The target was NADH dehydrogenase [ubiquinone] 1 alpha subcomplex assembly factor 3, from Rhodobacterales.

Target sequence (residues written without a prefix): MEINEVSFNGQPPVDSYGPGFFRVSNIIHKGALFLTLKGSIDWTGLDDLAAIIENKDDYDVVFIGMGKEISPLPKAISNRLEKAGVPFEVMNSPSACRTYNVLLSEERRVGLAVLPI

Starting antibody Fv (heavy chain H:, light chain L:, each numbered sequentially): VH: EVQLVESGGGLVQPGGSLRLSCAASGFTSSKYFMHWVRQAPGKGLEWVASIYSDGSRTYYADSVKGRFTISADTSKNTAYLQMNSLRAEDTAVYYCARGGDPGSYFLYMAYWGQGTLVTVSS VL: DIQMTQSPSSLSASVGDRVTITCRASQSVEILLAWYQQKPGKAPKLLIYSASRLQSGVPSRFSGSRSGTDFTLTISSLQPEDFATYYCQQSFRSSYTFGEGTKVEIK

All structures and binding effects here were computed, and none was measured.

## Mutant 1: L:Y96R

The predicted grip of the L:Y96R mutant on the target loosened sharply. In CDR-L3, the tyrosine had hydrogen-bonded to target R108, whereas arginine put a positive charge beside it. H:Y59 also lost its packing against R108, although H:Y52 gained contact with D60. Charge repulsion may have contributed, at least in this sequence background. The swap was dropped.

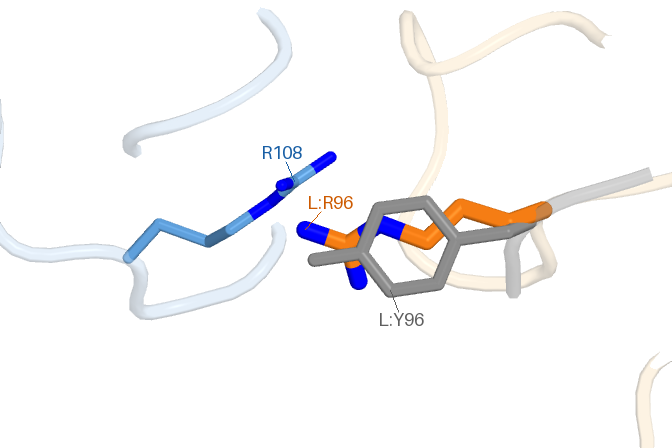
L:Y96R beside target R108, with the old side chain gray, the new one orange and the target blue. These views use one predicted model apiece and draw its polar contacts as dashes; the discussion ignores those that don't recur across predictions.

## Mutant 2: H:R57L + L:S50L + L:F92Y

The complex with H:R57L + L:S50L + L:F92Y was predicted to hold far less tightly than that of the parent sequence. No reliable pose emerged. Leucine could supply neither the salt bridge from H:R57 to target D60 nor the side-chain hydrogen bond of a serine at L:50, which faced E89, but no swap could be blamed individually.

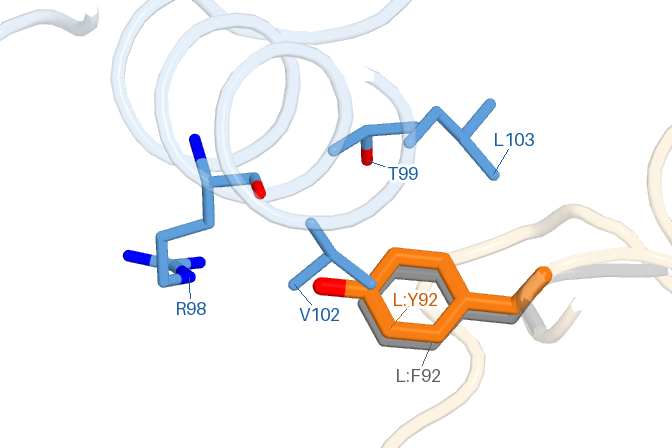
L:F92Y laid onto the parent sequence's pose, near target R98, T99, V102 and L103.

## Mutant 3: H:K31P + H:M34S + L:F92Y

H:K31P + H:M34S + L:F92Y was compared with the parent sequence, and its predicted binding was judged far worse. L:Y92 rested against the target helix at T99 and V102, as phenylalanine had. Neither new CDR-H1 residue held a steady contact, and H:R57 traded its salt bridge with D60 for a hydrogen bond to the E107 backbone. Proline, or the loss of a usually buried methionine, may have distorted CDR-H1.

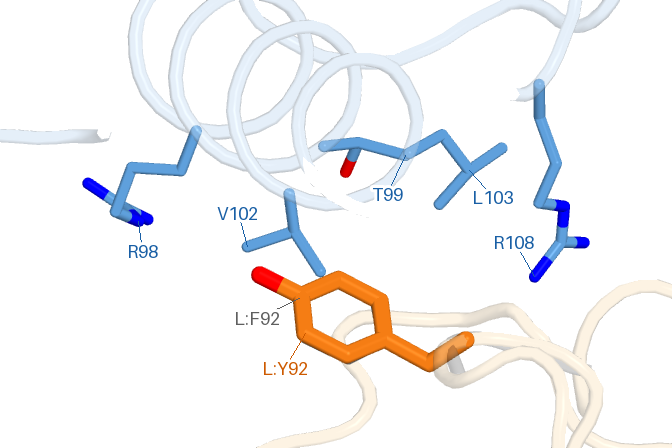
L:F92Y with target R98, T99, V102, L103 and R108.

## Mutant 4: H:K31R

Following H:K31R, the binder was predicted to bind more strongly. The CDR-H1 lysine had only grazed target D57. Arginine hydrogen-bonded to the D57 backbone, formed a salt bridge with D60 and lay against R109 despite their like charges. H:Y52 also engaged D60 and R109, while H:R57 gave up D60. Arginine's broad guanidinium group probably reached backbone and carboxylate together more easily than lysine could. This mutant became the parent sequence.

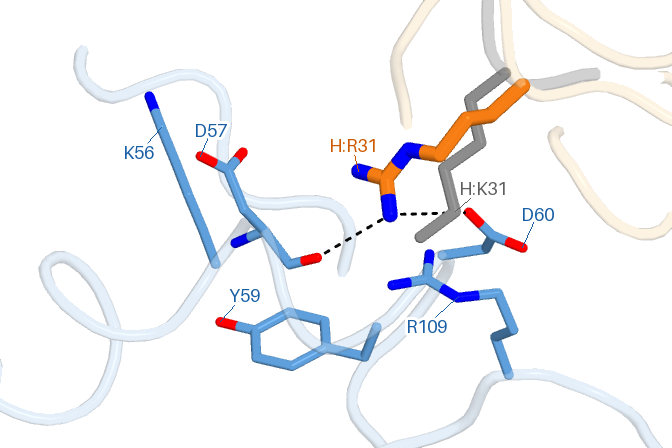
H:K31R near target D57, D60 and R109, with the old binder laid onto the new pose.

## Mutant 5: H:F106R

The modelled grip of the H:F106R mutant neither tightened nor loosened appreciably. Arginine in CDR-H3 kept the phenylalanine's packing against target D60 and added a salt bridge. Elsewhere, R108 exchanged its hydrogen bond with L:Y96 for bonds to the CDR-L3 backbone. The cost of stripping water from the new charge may have cancelled its benefit. The parent sequence was retained.

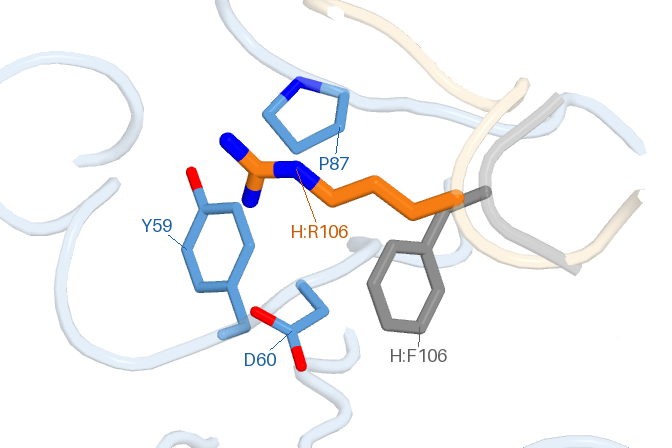
H:F106R with target Y59, D60 and P87.

## Mutant 6: H:F33A + H:Y59S + L:F92I

The complex with H:F33A + H:Y59S + L:F92I was computed to be about as tight as that of the parent sequence. Shrinking the heavy-chain rings removed H:F33's packing against target R108 and H:Y59's hydrogen bond to the E106 backbone. L:I92 kept V102, lost T99 and bonded to R108 through its backbone. H:Y52 lost its contacts, but gains such as a salt bridge from H:D54 to R109 may have compensated. The swaps were not kept.

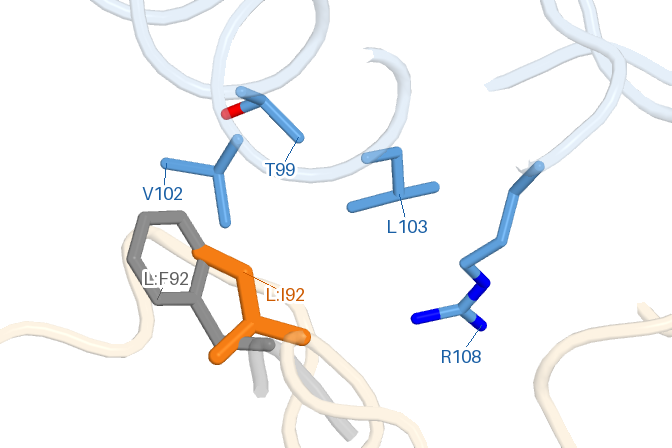
L:F92I with target T99, V102, L103 and R108.

## Mutant 7: H:Y52F + H:R57L + L:F92Y

Set against the parent sequence, H:Y52F + H:R57L + L:F92Y was judged far worse in predicted binding. All the new side chains still packed against the target, but H:F52 lacked the hydroxyl that had bonded to D60, and H:L57 lost the hydrogen bond to the E107 backbone. These CDR-H2 losses were a plausible cause. L:F92Y was again present in a weaker prediction, though its unchanged contacts offered no explanation.

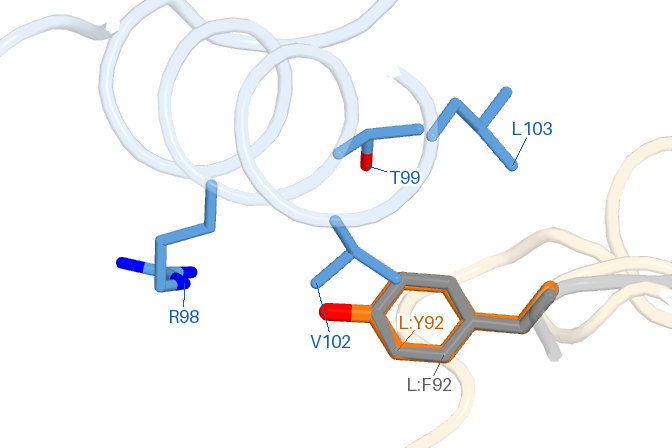
L:F92Y beside target R98, T99, V102 and L103.

## Mutant 8: L:E30R + L:S50D + L:S94R

Following L:E30R + L:S50D + L:S94R, the binder was expected to bind far more weakly, and it could not be placed with confidence. L:E30 had paired with target R98 and hydrogen-bonded to S95, while L:S50 and L:S94 had bonded to E89 and E106, respectively. In the old pose, L:R30 would face R98 and L:D50 would face E89, so repulsion was a reasonable suspect.

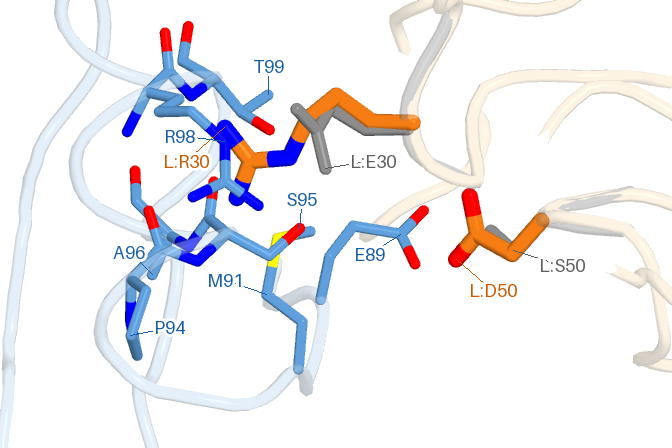
L:E30R + L:S50D laid onto the parent sequence's pose, near target E89, S95 and R98.

## Mutant 9: H:R57K + L:L32Q + L:S50I

The predicted grip of the H:R57K + L:L32Q + L:S50I mutant loosened greatly, leaving no dependable pose. Previously, H:R57 had bonded to the target's E107 backbone, L:L32 had nestled against T99 and L103, and L:S50 had bonded to E89. Glutamine made a hydrophobic contact polar and isoleucine did the reverse. Either mismatch could have hurt, as could lysine's shorter reach.

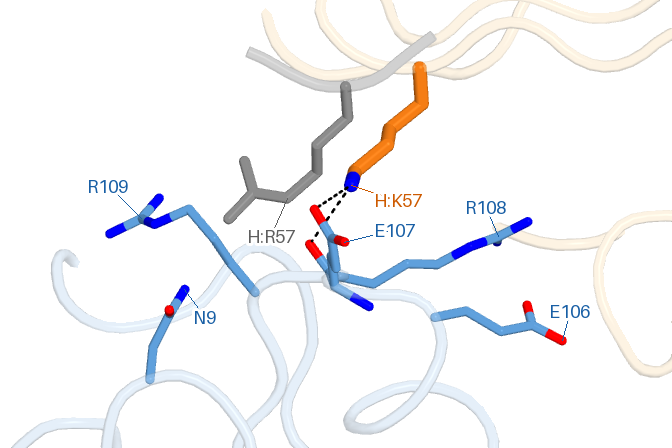
H:R57K with target E106, E107, R108 and R109.

## Mutant 10: L:R93S

The complex with L:R93S was modelled as far less tight than that of the parent sequence. The CDR-L3 arginine had lain against target V102 and formed a salt bridge with E106, whereas serine only brushed E106 and R108. Heavy-chain packing against R108 and F63 was also lost. This lone swap suggested that the helix called for length, positive charge or both here.

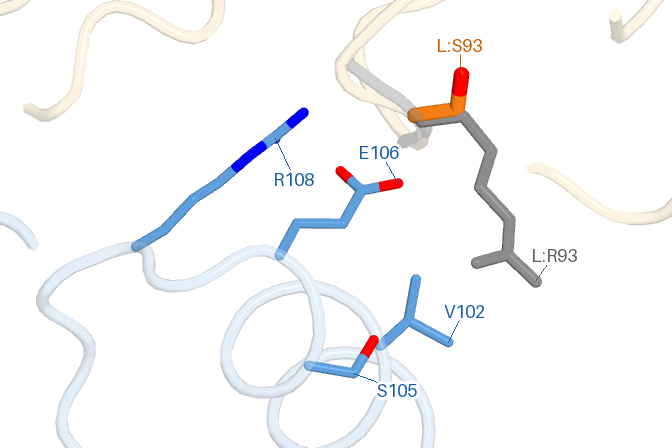
L:R93S with target V102, S105, E106 and R108.

## Mutant 11: H:R31H + H:Y52Q + L:R53H

H:R31H + H:Y52Q + L:R53H was weighed against the parent sequence, and its computed binding came out far worse. Its position on the target was uncertain. L:R53 had merely skimmed F88 and E89, whereas H:R31 and H:Y52 had both held D60 and R109. The heavy-chain swaps therefore seemed the likelier cause, since a shorter, mostly neutral histidine would poorly replace arginine in a salt bridge.

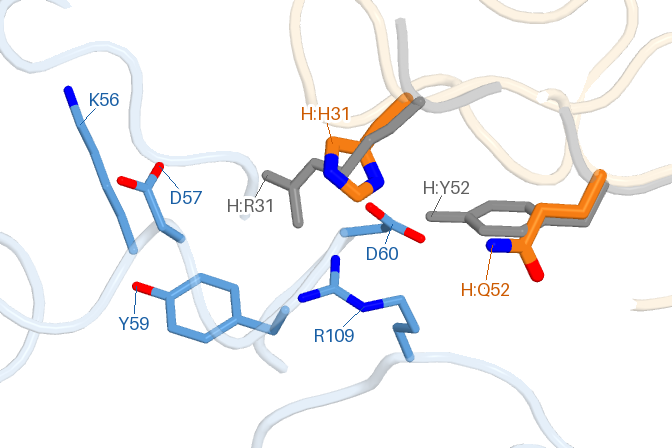
H:R31H + H:Y52Q laid onto the parent sequence's pose, near target D57, D60 and R109.

## Mutant 12: H:Y108F + L:E30D + L:Y49Q

Following H:Y108F + L:E30D + L:Y49Q, predicted binding was much weaker, with no trustworthy pose. H:Y108 had scarcely met target E89, and framework residue L:Y49 had made no lasting contact. Aspartate kept L:E30's charge but may have been too short to reach S95 and R98. Indirect effects of the tyrosine swaps could not be excluded.

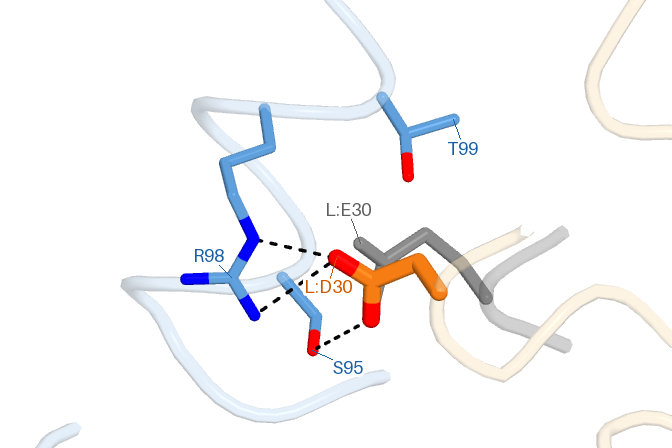
L:E30D with target S95, R98 and T99.

## Mutant 13: L:S94A

The predicted grip of the L:S94A mutant tightened. Alanine lost serine's side-chain hydrogen bond to target E106 but kept the backbone one. H:R31 gained a salt bridge with D57, and H:L107 and H:Y108 engaged E89, while H:F33 and L:Y96 lost their hold on R108. The hydroxyl appeared dispensable, and removing it may have let the Fv settle more favorably. This mutant became the parent sequence.

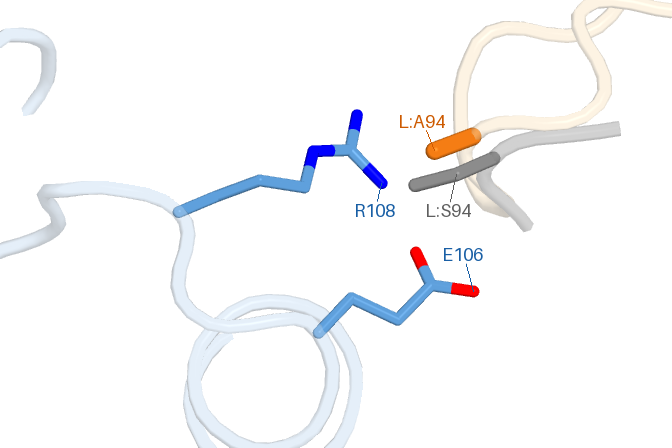
L:S94A with target E106 and R108.

## Mutant 14: H:F33L + H:Y105K + L:Y96R

The complex with H:F33L + H:Y105K + L:Y96R was predicted to hold more tightly than that of the parent sequence. Neither heavy-chain position contacted the target steadily before or after, and L:R96 sat near the like charge of R108. CDR-H2 shifted its contacts: H:Y52 left D60 and bonded to the R109 backbone, and H:D54 formed a salt bridge with R109.

L:Y96R alone had been very unfavorable in mutant 1, but here the tyrosine had already lost its hydrogen bond and may have been cheaper to replace. The contacts did not reveal which swap helped. All were carried into the new parent sequence.

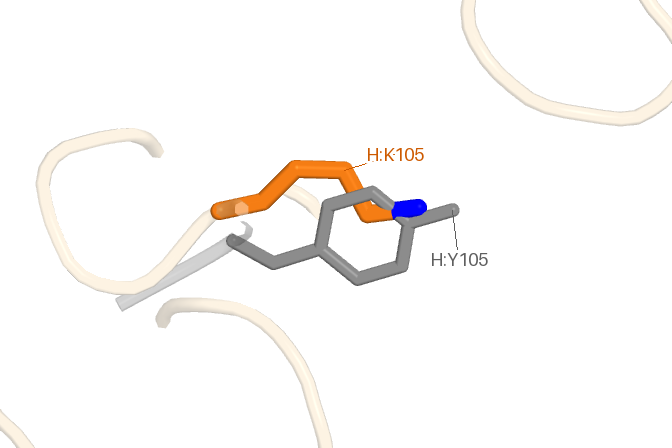
H:Y105K, with no target residue close enough to be drawn.

## Mutant 15: H:S104F

H:S104F was compared with the parent sequence, and its predicted binding was judged roughly equivalent. The CDR-H3 serine had hardly reached the target strand at F88 and E89, and phenylalanine packed against both. H:R31 meanwhile exchanged its hydrogen bond to the D57 backbone for a salt bridge. The added packing brought no clear benefit, and the swap was not kept.

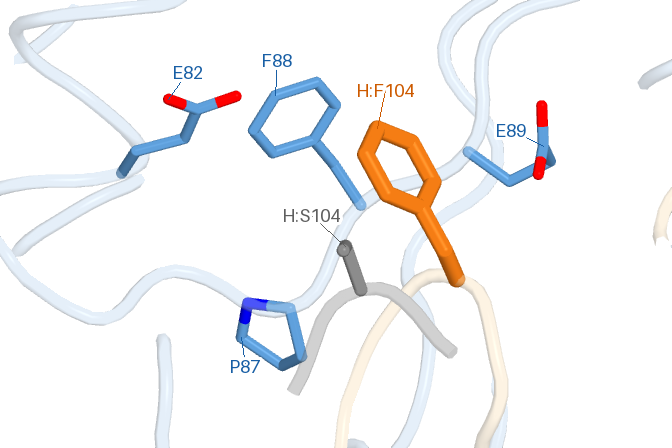
H:S104F with target E82, P87, F88 and E89.

## Mutant 16: L:R93N

Following L:R93N, the binder was predicted to bind more weakly. Like serine earlier, asparagine lost the packing against target V102 and the salt bridge with E106. H:L107 also lost L103, and new contacts from L:S28 and L:F92 to R98 did not make up the difference. A short, neutral side chain again seemed a poor substitute, and arginine stayed.

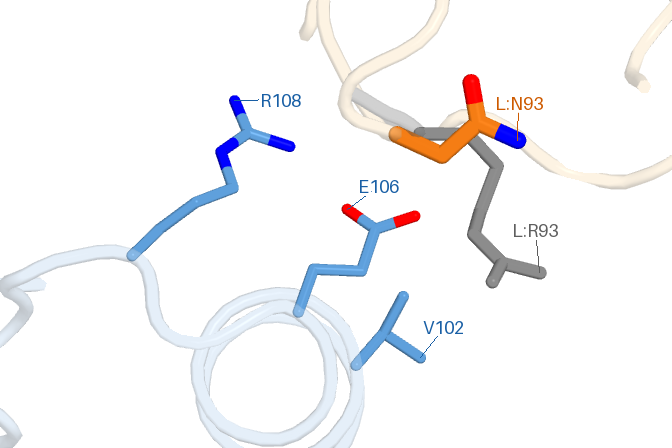
L:R93N with target V102, E106 and R108.

## Final sequence and lessons

The best design was mutant 14, carrying H:K31R + H:F33L + H:Y105K + L:S94A + L:Y96R. It was predicted to bind far better than the starting Fv, with a confidently modelled interface.

Final sequence: VH: EVQLVESGGGLVQPGGSLRLSCAASGFTSSRYLMHWVRQAPGKGLEWVASIYSDGSRTYYADSVKGRFTISADTSKNTAYLQMNSLRAEDTAVYYCARGGDPGSKFLYMAYWGQGTLVTVSS VL: DIQMTQSPSSLSASVGDRVTITCRASQSVEILLAWYQQKPGKAPKLLIYSASRLQSGVPSRFSGSRSGTDFTLTISSLQPEDFATYYCQQSFRASRTFGEGTKVEIK

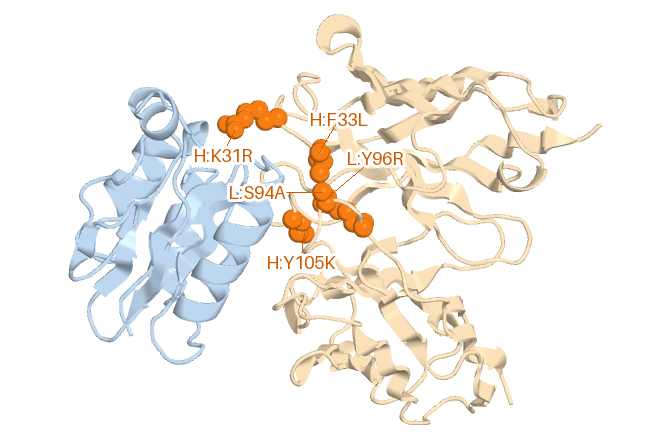
The whole final complex, with the target pale blue, the binder pale orange and the side chains that differ from the start as orange spheres.

Along the target helix, the predictions favored a long, positive side chain at L:93, spanning V102 and E106, and alanine over serine at L:94. Single swaps supported both choices. With less certainty, because the evidence came from combined swaps, they favored glutamate at L:30 for S95 and R98, hydrophobic residues at L:32 and L:92 for the T99, V102 and L103 patch, and a small, neutral hydrogen-bonding residue at L:50 for strand residue E89.

On the heavy chain, they favored arginine over lysine at H:31 for D57 and D60. The best design also held the E107 to R109 loop through the polar side chains of H:Y52, H:D54 and H:R57. Extra contacts from H:F104 or H:R106 gave no clear predicted gain, and L:R96 was accepted only alongside other swaps.

The predictions argued against short, neutral residues at L:93, and against the combinations that replaced L:E30, L:S50, H:Y52 or H:R57 or introduced L:Y92, although none of those swaps in combination was tested alone.